The binder, a nanobody, covers a helical face of the putative cysteine-rich protein YhjQ. Leucines and isoleucines form a nonpolar strip along this face, bordered by acidic aspartates and a few lysines and arginines.

Target sequence: MVANNKSRECIEACNDCVEACEACITACLRENDVKMMAKCIQLCRDCADICSLCARFEARESQFAKKLCALCADICDACAAECGKHKAEQCKKCAEECRKCAEECRKMAA

Starting design: QVQLVESGGGSVQAGGSLRLSCAASGYTHRILLIAWFRQAPGKGDERVAVIIPRTGFANYADSVKGRFTISQDNAKNTVYLQMNSLKPEDTALYYCASVGFDDGRQLEINWGQGTQVTVSS

Here is the predicted structure of the unmutated complex.
Amino acid sequence: MVANNKSRECIEACNDCVEACEACITACLRENDVKMMAKCIQLCRDCADICSLCARFEARESQFAKKLCALCADICDACAAECGKHKAEQCKKCAEECRKCAEECRKMAA
Amino acid sequence: QVQLVESGGGSVQAGGSLRLSCAASGYTHRILLIAWFRQAPGKGDERVAVIIPRTGFANYADSVKGRFTISQDNAKNTVYLQMNSLKPEDTALYYCASVGFDDGRQLEINWGQGTQVTVSS
């Protein structure tokens, strides 16, 4: 089977987002005021989990992949919005990767 | 396992309002998001609205922004979709979905069976 270019790009964006979210969690835990980072940590964990599931559904061509991609885009938006409130470099990088992932997931969901 | 039961559907004239409910039961404390989808005859499914219970973040399809509002009552494990200024184009089967962890390990999607909304001209 020849993989769909949209699906391949979405899978790559989801995996990049997982990596950025996990790195962001670690960076947030090293901040002096970790309590201020709690929402960011929680959203990054959720976003990484859902993006991982989305990539797996896309790779196996699940009949639910499009619906899950739509939901993945939503949580990526939430994560990007929360991470964008913080000045830390890894939060900025995470917000950028989440926005890119949301865009790719919406293309797949359409 | 999470079970989702929708209610509140029915027939209404254009311009009217309805409030849908999505009641969650079972293993609900690990739900990450709840969403409403709709399926009109002969069309694909559309994600209408989503809420992330932990943060209250909500998002909507462009076609319903400003008319629909998603909300939650965590004490009742229920998510609502308030639908105002309804149009005939909103006629569809509305169903909810959740993404969350099952009894502790695997992330899964659960689907409701849906409630019909019919909007007459």

All structures and outcomes here are computer predictions, and none has been measured. Numbering runs sequentially along each chain and follows no antibody scheme. Mutations always refer to the binder.

At the start, the binder's CDR1 loop lies against the target's Asp46, Ile50 and Leu71. CDR2 reaches from target Gln42 to Ala78, while CDR3 runs past target Asp49, Leu53, Phe57 and Leu68. The framework contributes too, forming salt bridges with target Lys67 and Asp74.

## Round 1

Seemingly, the variant with L32V, R54I, G104A and I109V has lower predicted affinity than the starting design. In CDR2, Ile54 packs against target Lys39 and Gln42 but gives up arginine's salt bridge to Asp46. In CDR1, Val32 trades target Ile50 for Ile75. In CDR3, Val109 loses target Phe57 and only grazes Leu68, and position 104 makes no lasting contact either way. The lost contacts may outweigh the new ones, but no single mutation can be blamed.

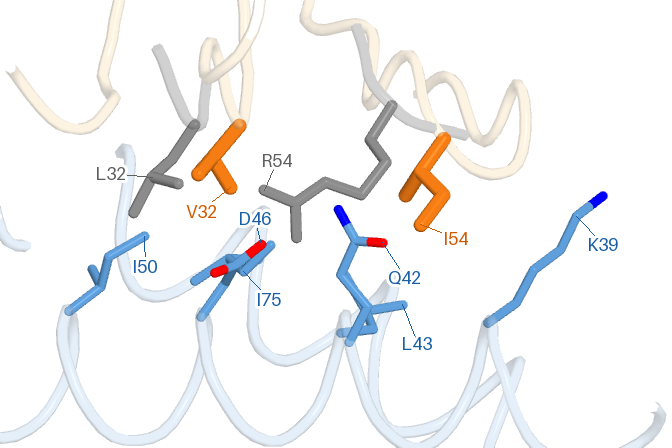
L32V and R54I near target Gln42, Asp46, Ile50 and Ile75, with old side chains gray, new ones orange and target residues blue. Throughout, dashed lines are the polar contacts of just the one model drawn; a bond that most other predictions lack is treated as absent in the text.

## Round 2

With F57G and I109V, the binder's predicted hold loosens sharply, and no reliable bound structure emerges. The binder's Phe57, in CDR2, had rested against target Ala78. Glycine removes that ring and makes the backbone more flexible, which may compound the shortening at position 109.

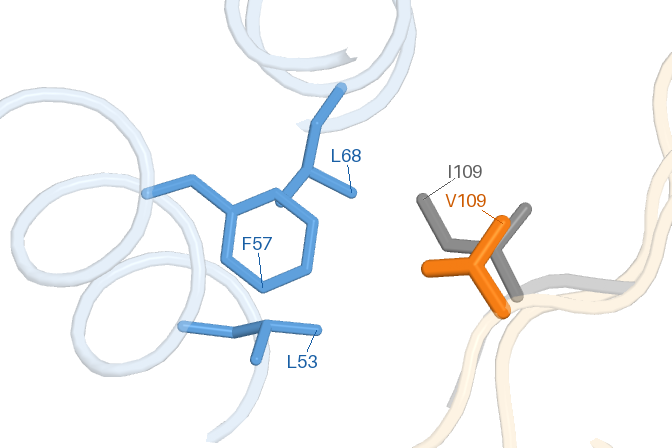
I109V beside target Leu53, Phe57 and Leu68.

## Round 3

I109W, in CDR3, is predicted to strongly disfavor binding. Isoleucine had fitted against target Phe57 and Leu68, whereas the tryptophan variant cannot be placed with confidence. Both side chains are hydrophobic, so the likely problem is the bulk of the double ring.

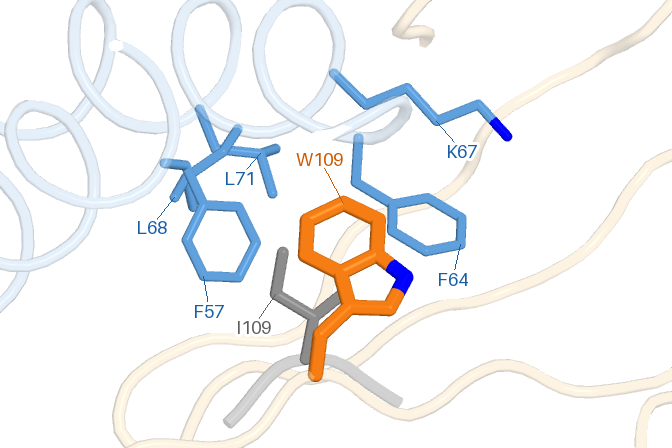
I109W among target Phe57, Phe64 and Leu68.

## Round 4

My read on L33E with N59E is a large loss in predicted affinity. No dependable complex forms. Leu33 in CDR1 had packed against target Ile50 and Leu71, and Asn59 in CDR2 had hydrogen-bonded to target Asp74. Glutamates would put one negative charge on a nonpolar patch and another beside an acid, and either could be costly.

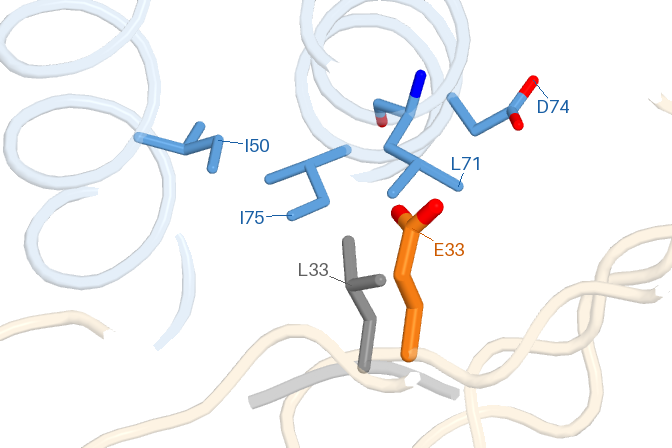
L33E near target Ile50, Leu71, Asp74 and Ile75.

## Round 5

The variant with R30N, F57Y, F101R and I109V has higher predicted affinity than the starting design. In CDR3, Phe101 had simply packed against target Asp49, but Arg101 forms salt bridges with both Asp46 and Asp49, despite the like charge of target Arg45 nearby. Tyr57 keeps the contact with target Ala78, Val109 brushes Leu68 and Leu71, and position 30 stays off the target. The charge pairing is a plausible explanation, though this round does not isolate it. All four mutations are carried forward.

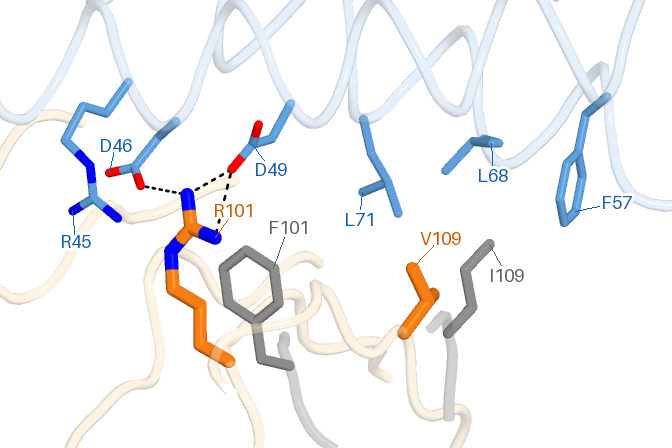
F101R and I109V with target Arg45, Asp46, Asp49, Leu68 and Leu71.

## Round 6

With L33R, the modelled grip is far weaker than in the best design so far, and no trustworthy structure results. Leu33 in that design packs against target Leu71 and Ile75. Burying a long, charged side chain there probably costs more than any attraction to target Asp74 could repay.

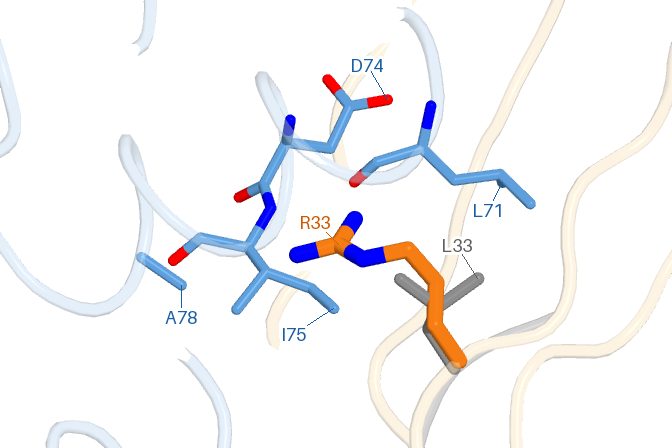
L33R near target Leu71, Asp74 and Ile75.

## Round 7

Together, V50H, R54V, T55E and Y57L in CDR2 weigh heavily against predicted binding. His50 adds a hydrogen bond to target Asp74, and Glu55 adds a salt bridge to Lys39. However, Val54 loses arginine's light touch on target Gln42, and Leu57 loses the packing on Ala78. New polar contacts need not be a net gain, because both partners must first shed water.

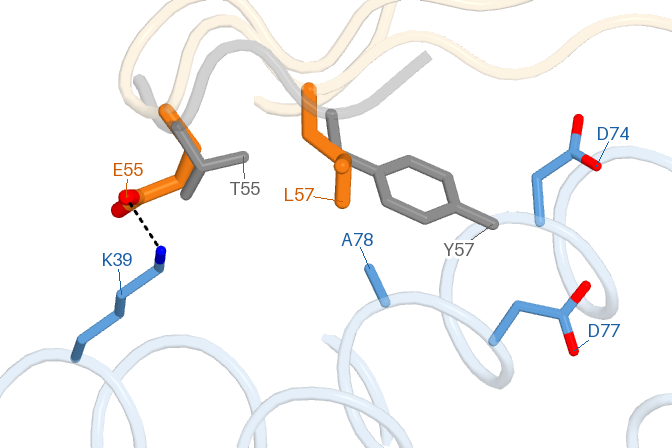
T55E and Y57L with target Lys39, Asp77 and Ala78.

## Round 8

I read N59Y with R101H as a steep drop in computed affinity. His101 offers a hydrogen bond to target Asp49 in place of arginine's two salt bridges. Tyr59 only skims target Asp74, where asparagine had skimmed Asp77 and Arg106. Histidine is shorter than arginine and mostly neutral, which may matter, but the tyrosine could share responsibility.

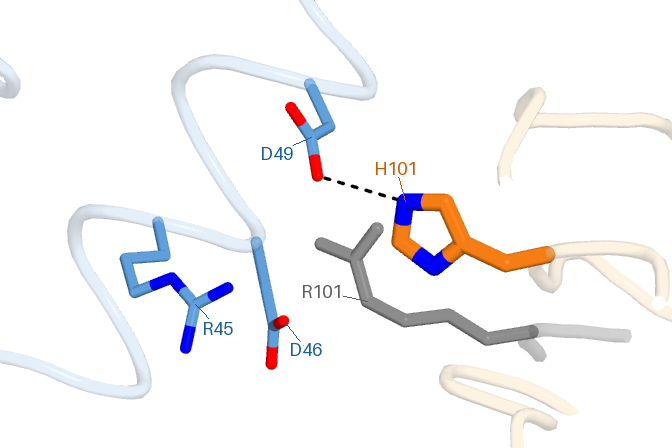
R101H beside target Arg45, Asp46 and Asp49.

## Round 9

R101Q alone appears to give lower predicted affinity than the best design so far. Glutamine loses both salt bridges and hardly reaches target Asp49. Relief from the repulsion of target Arg45 apparently does not compensate, so polarity alone seems insufficient here.

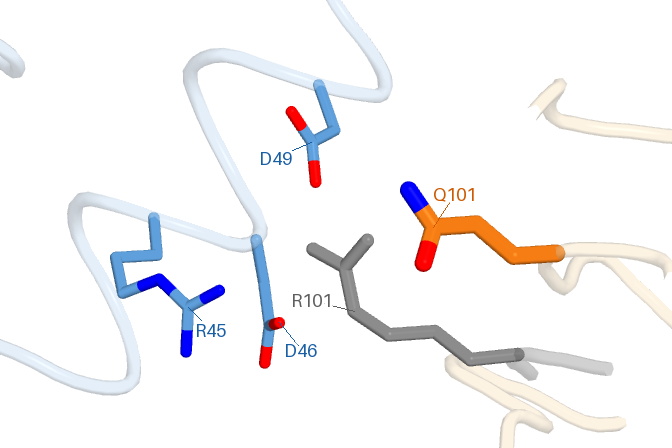
R101Q beside target Arg45, Asp46 and Asp49.

## Round 10

With R101Y, the predicted hold is essentially unchanged. Tyrosine both hydrogen-bonds to target Asp49 and packs against it, without bringing a positive charge near Arg45. This suggests that the position needs substantial contact with the acidic patch, which an uncharged side chain can also supply. The best design so far keeps Arg101.

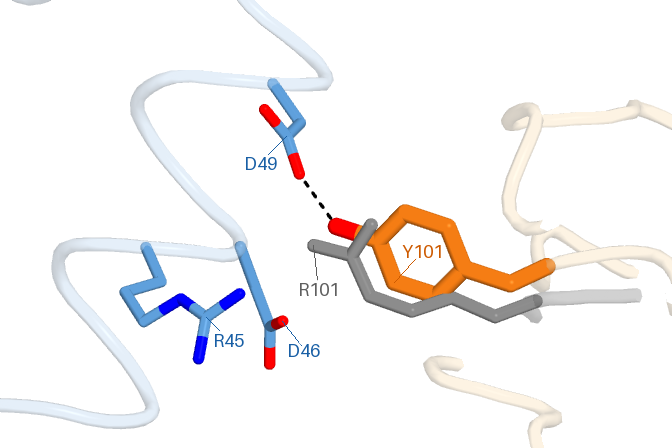
R101Y beside target Arg45, Asp46 and Asp49.

## Round 11

The combination of I52V, R101S, R105K and V109L disfavors binding in the model. Ser101 has no lasting contact with the target, so both salt bridges disappear. Leu109 gains packing on target Phe64, Lys105 avoids arginine's approach to target Arg45, and Val52 in CDR2 swaps one faint contact for others. These changes seem too small to cover the loss at position 101.

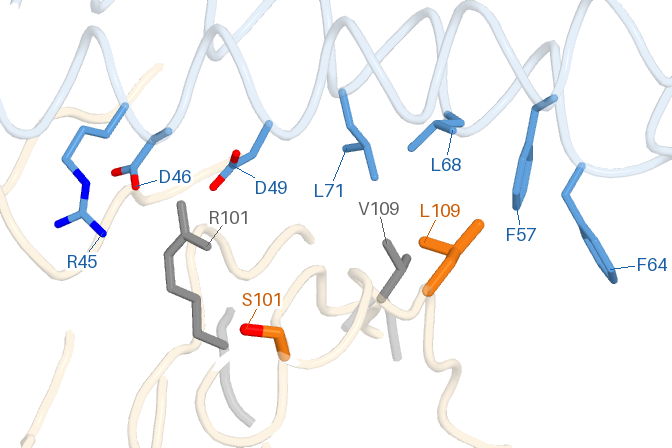
V109L and R101S with target Asp46, Asp49, Phe64 and Leu68.

## Round 12

For I52F, R54W, Y57N and R101F, my reading is a loss of predicted affinity. Phe52 packs more broadly than isoleucine, covering target Asp74, Ile75 and Ala78, but Trp54 and Asn57 both lose touch with the target. Phe101 lies against target Asp46 and Asp49 with neither arginine's charge nor tyrosine's hydroxyl. Any of these three losses could contribute.

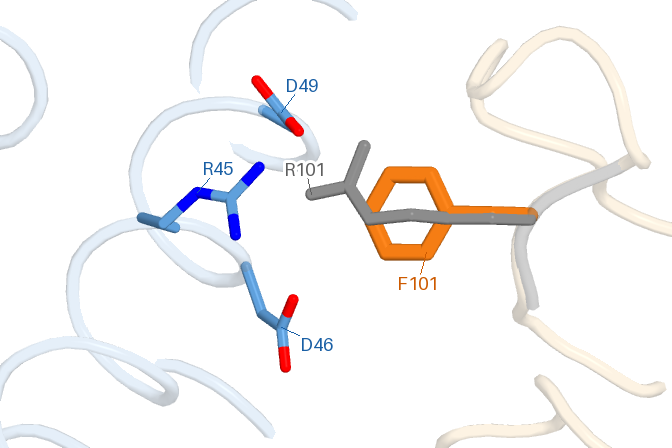
R101F beside target Arg45, Asp46 and Asp49.

## Round 13

The variant with L33V, V50H, Y57L and L107V has much lower predicted affinity than the best design so far. Its placement is uncertain, so only the old contacts can guide us. Leu33 had packed on target Leu71 and Ile75, Val50 on Asp74, Tyr57 on Ala78, and CDR3's Leu107 on Asp49 and Ile50. Shrinking three of these side chains at once may leave gaps across the interface.

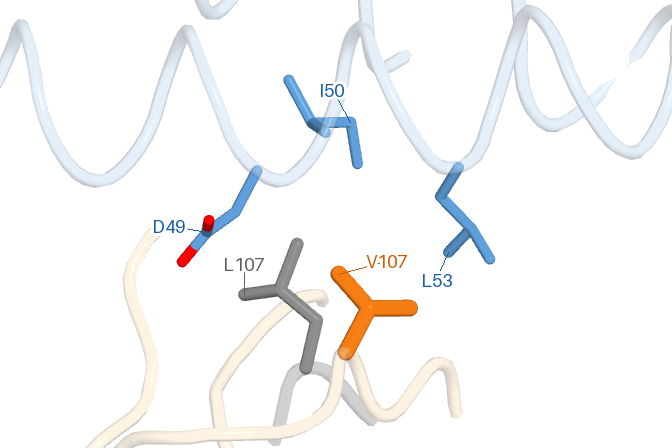
L107V, laid onto the earlier design's pose, with target Asp49, Ile50 and Leu53.

## Round 14

With A35L, T55L, Y57F and L107Q, the computed hold weakens greatly, and no convincing complex forms. Ala35 in CDR1 had lightly touched target Leu71, so leucine might crowd that spot, while Gln107 would bring a polar group toward target Ile50. Leu55 replaces a threonine that packed on target Lys39. Phenylalanine at binder position 57 is a less likely culprit, since the starting design accommodates it.

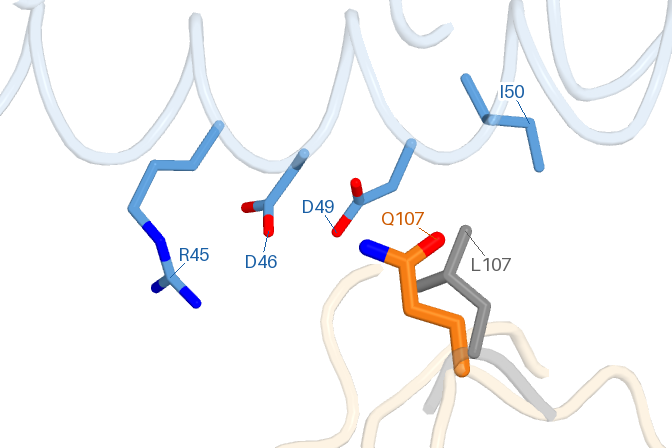
L107Q, laid onto the earlier design's pose, with target Asp46, Asp49 and Ile50.

## Round 15

R54L with G104S is predicted to favor binding. Arg54, which no longer pairs with target Asp46 in the best design so far, had only grazed Gln42. Leu54 packs against target Lys39, Gln42 and Leu43, and nearby, Ile52 gains target Ile75 and Tyr57 gains Asp77. Leucine's shape seems to suit this site, where valine and tryptophan made no steady contact. Ser104 stays off the target but could affect its loop, so the credit cannot be divided. Both mutations are carried forward.

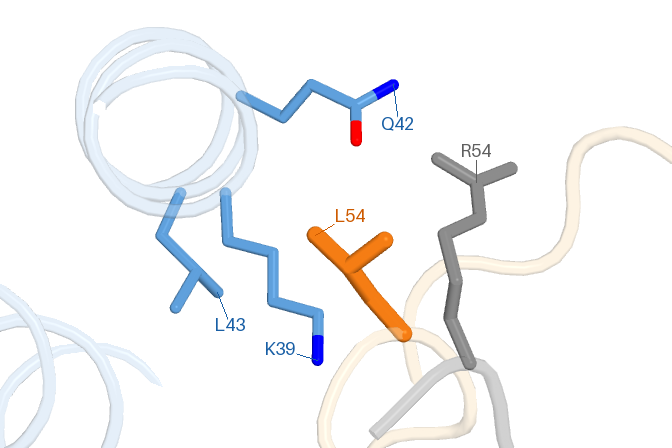
R54L with target Lys39, Gln42 and Leu43.

## Round 16

My read on L33Y with Y57H is a major loss in predicted affinity, with no reliable bound structure. Tyrosine may be too large for Leu33's place against target Leu71 and Ile75. The smaller, more polar His57 may also fail to reproduce the packing on target Asp77 and Ala78.

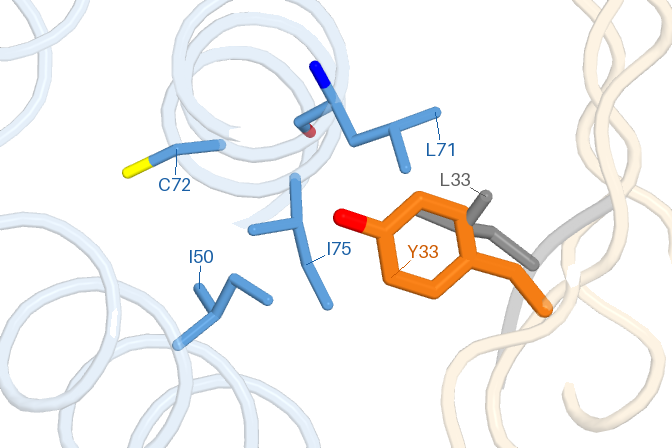
L33Y near target Ile50, Leu71 and Ile75.

## Round 17

Seemingly, L33M, V50T, T55S and L107Y leave predicted affinity below that of the best design so far. Flexible, nonpolar Met33 keeps leucine's contacts and adds target Ile50. Thr50 gains a hydrogen bond to target Asp74, and Ser55 remains a marginal contact. Tyr107 hydrogen-bonds to target Asp49 and trades Ile50 for Leu53. These contacts do not readily explain the decline.

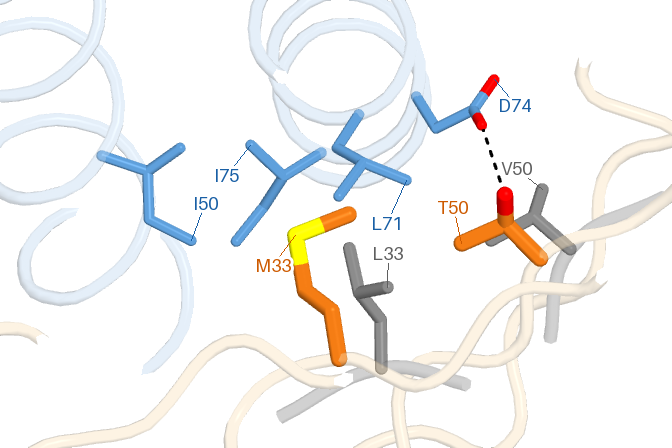
L33M and V50T with target Ile50, Leu71, Asp74 and Ile75.

## Round 18

With L32V, the binder's predicted hold tightens. Leucine had packed only against target Asp46, whereas valine keeps that contact and adds Ile75, although binder Val99 loses touch with target Ile50. The compact side chain may seat CDR1 better. This mutation was also in the weaker variant of round 1, a reminder that a group's outcome does not describe each member. L32V is kept.

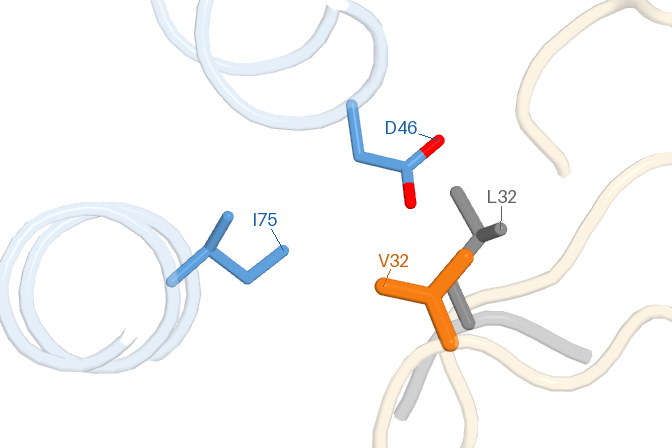
L32V with target Asp46 and Ile75.

## What the target wants from a binder

The best design overall carries R30N, L32V, R54L, F57Y, F101R, G104S and I109V. It is predicted to bind far better than the starting design, with a confidently modelled interface.

Final design: QVQLVESGGGSVQAGGSLRLSCAASGYTHNIVLIAWFRQAPGKGDERVAVIIPLTGYANYADSVKGRFTISQDNAKNTVYLQMNSLKPEDTALYYCASVGRDDSRQLEVNWGQGTQVTVSS

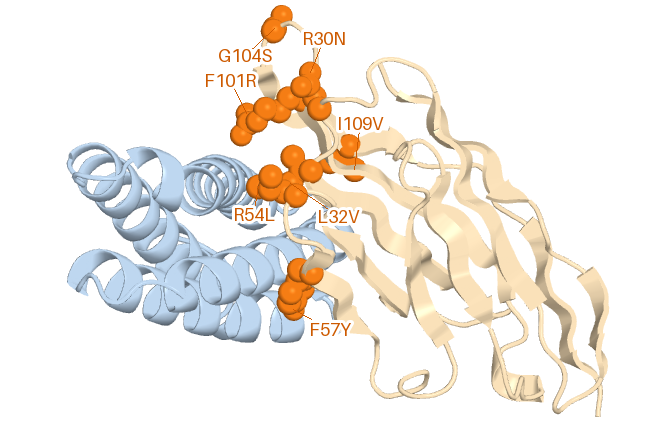
The final complex, with the target pale blue, the binder pale orange and side chains that differ from the start as orange spheres.

The predictions favor moderately sized nonpolar side chains over the target's Ile50, Leu71 and Ile75, supplied by binder Val32, Leu33, Ile52, Val99 and Leu107. At position 101 they favor arginine to pair with target Asp46 and Asp49, or equally tyrosine to pack and hydrogen-bond there. In CDR2, the favored design has Leu54 against target Lys39 and Gln42 and an aromatic ring at 57 over Ala78, though neither was tested alone. The framework retains Phe37 and Trp111 against target Lys67, and Arg47 paired with Asp74.

The predictions argue against charge at binder position 33, tryptophan at 109 and glutamine at 101. More tentatively, they discourage shrinking the ring at 57 or giving up existing packing for extra polar contacts.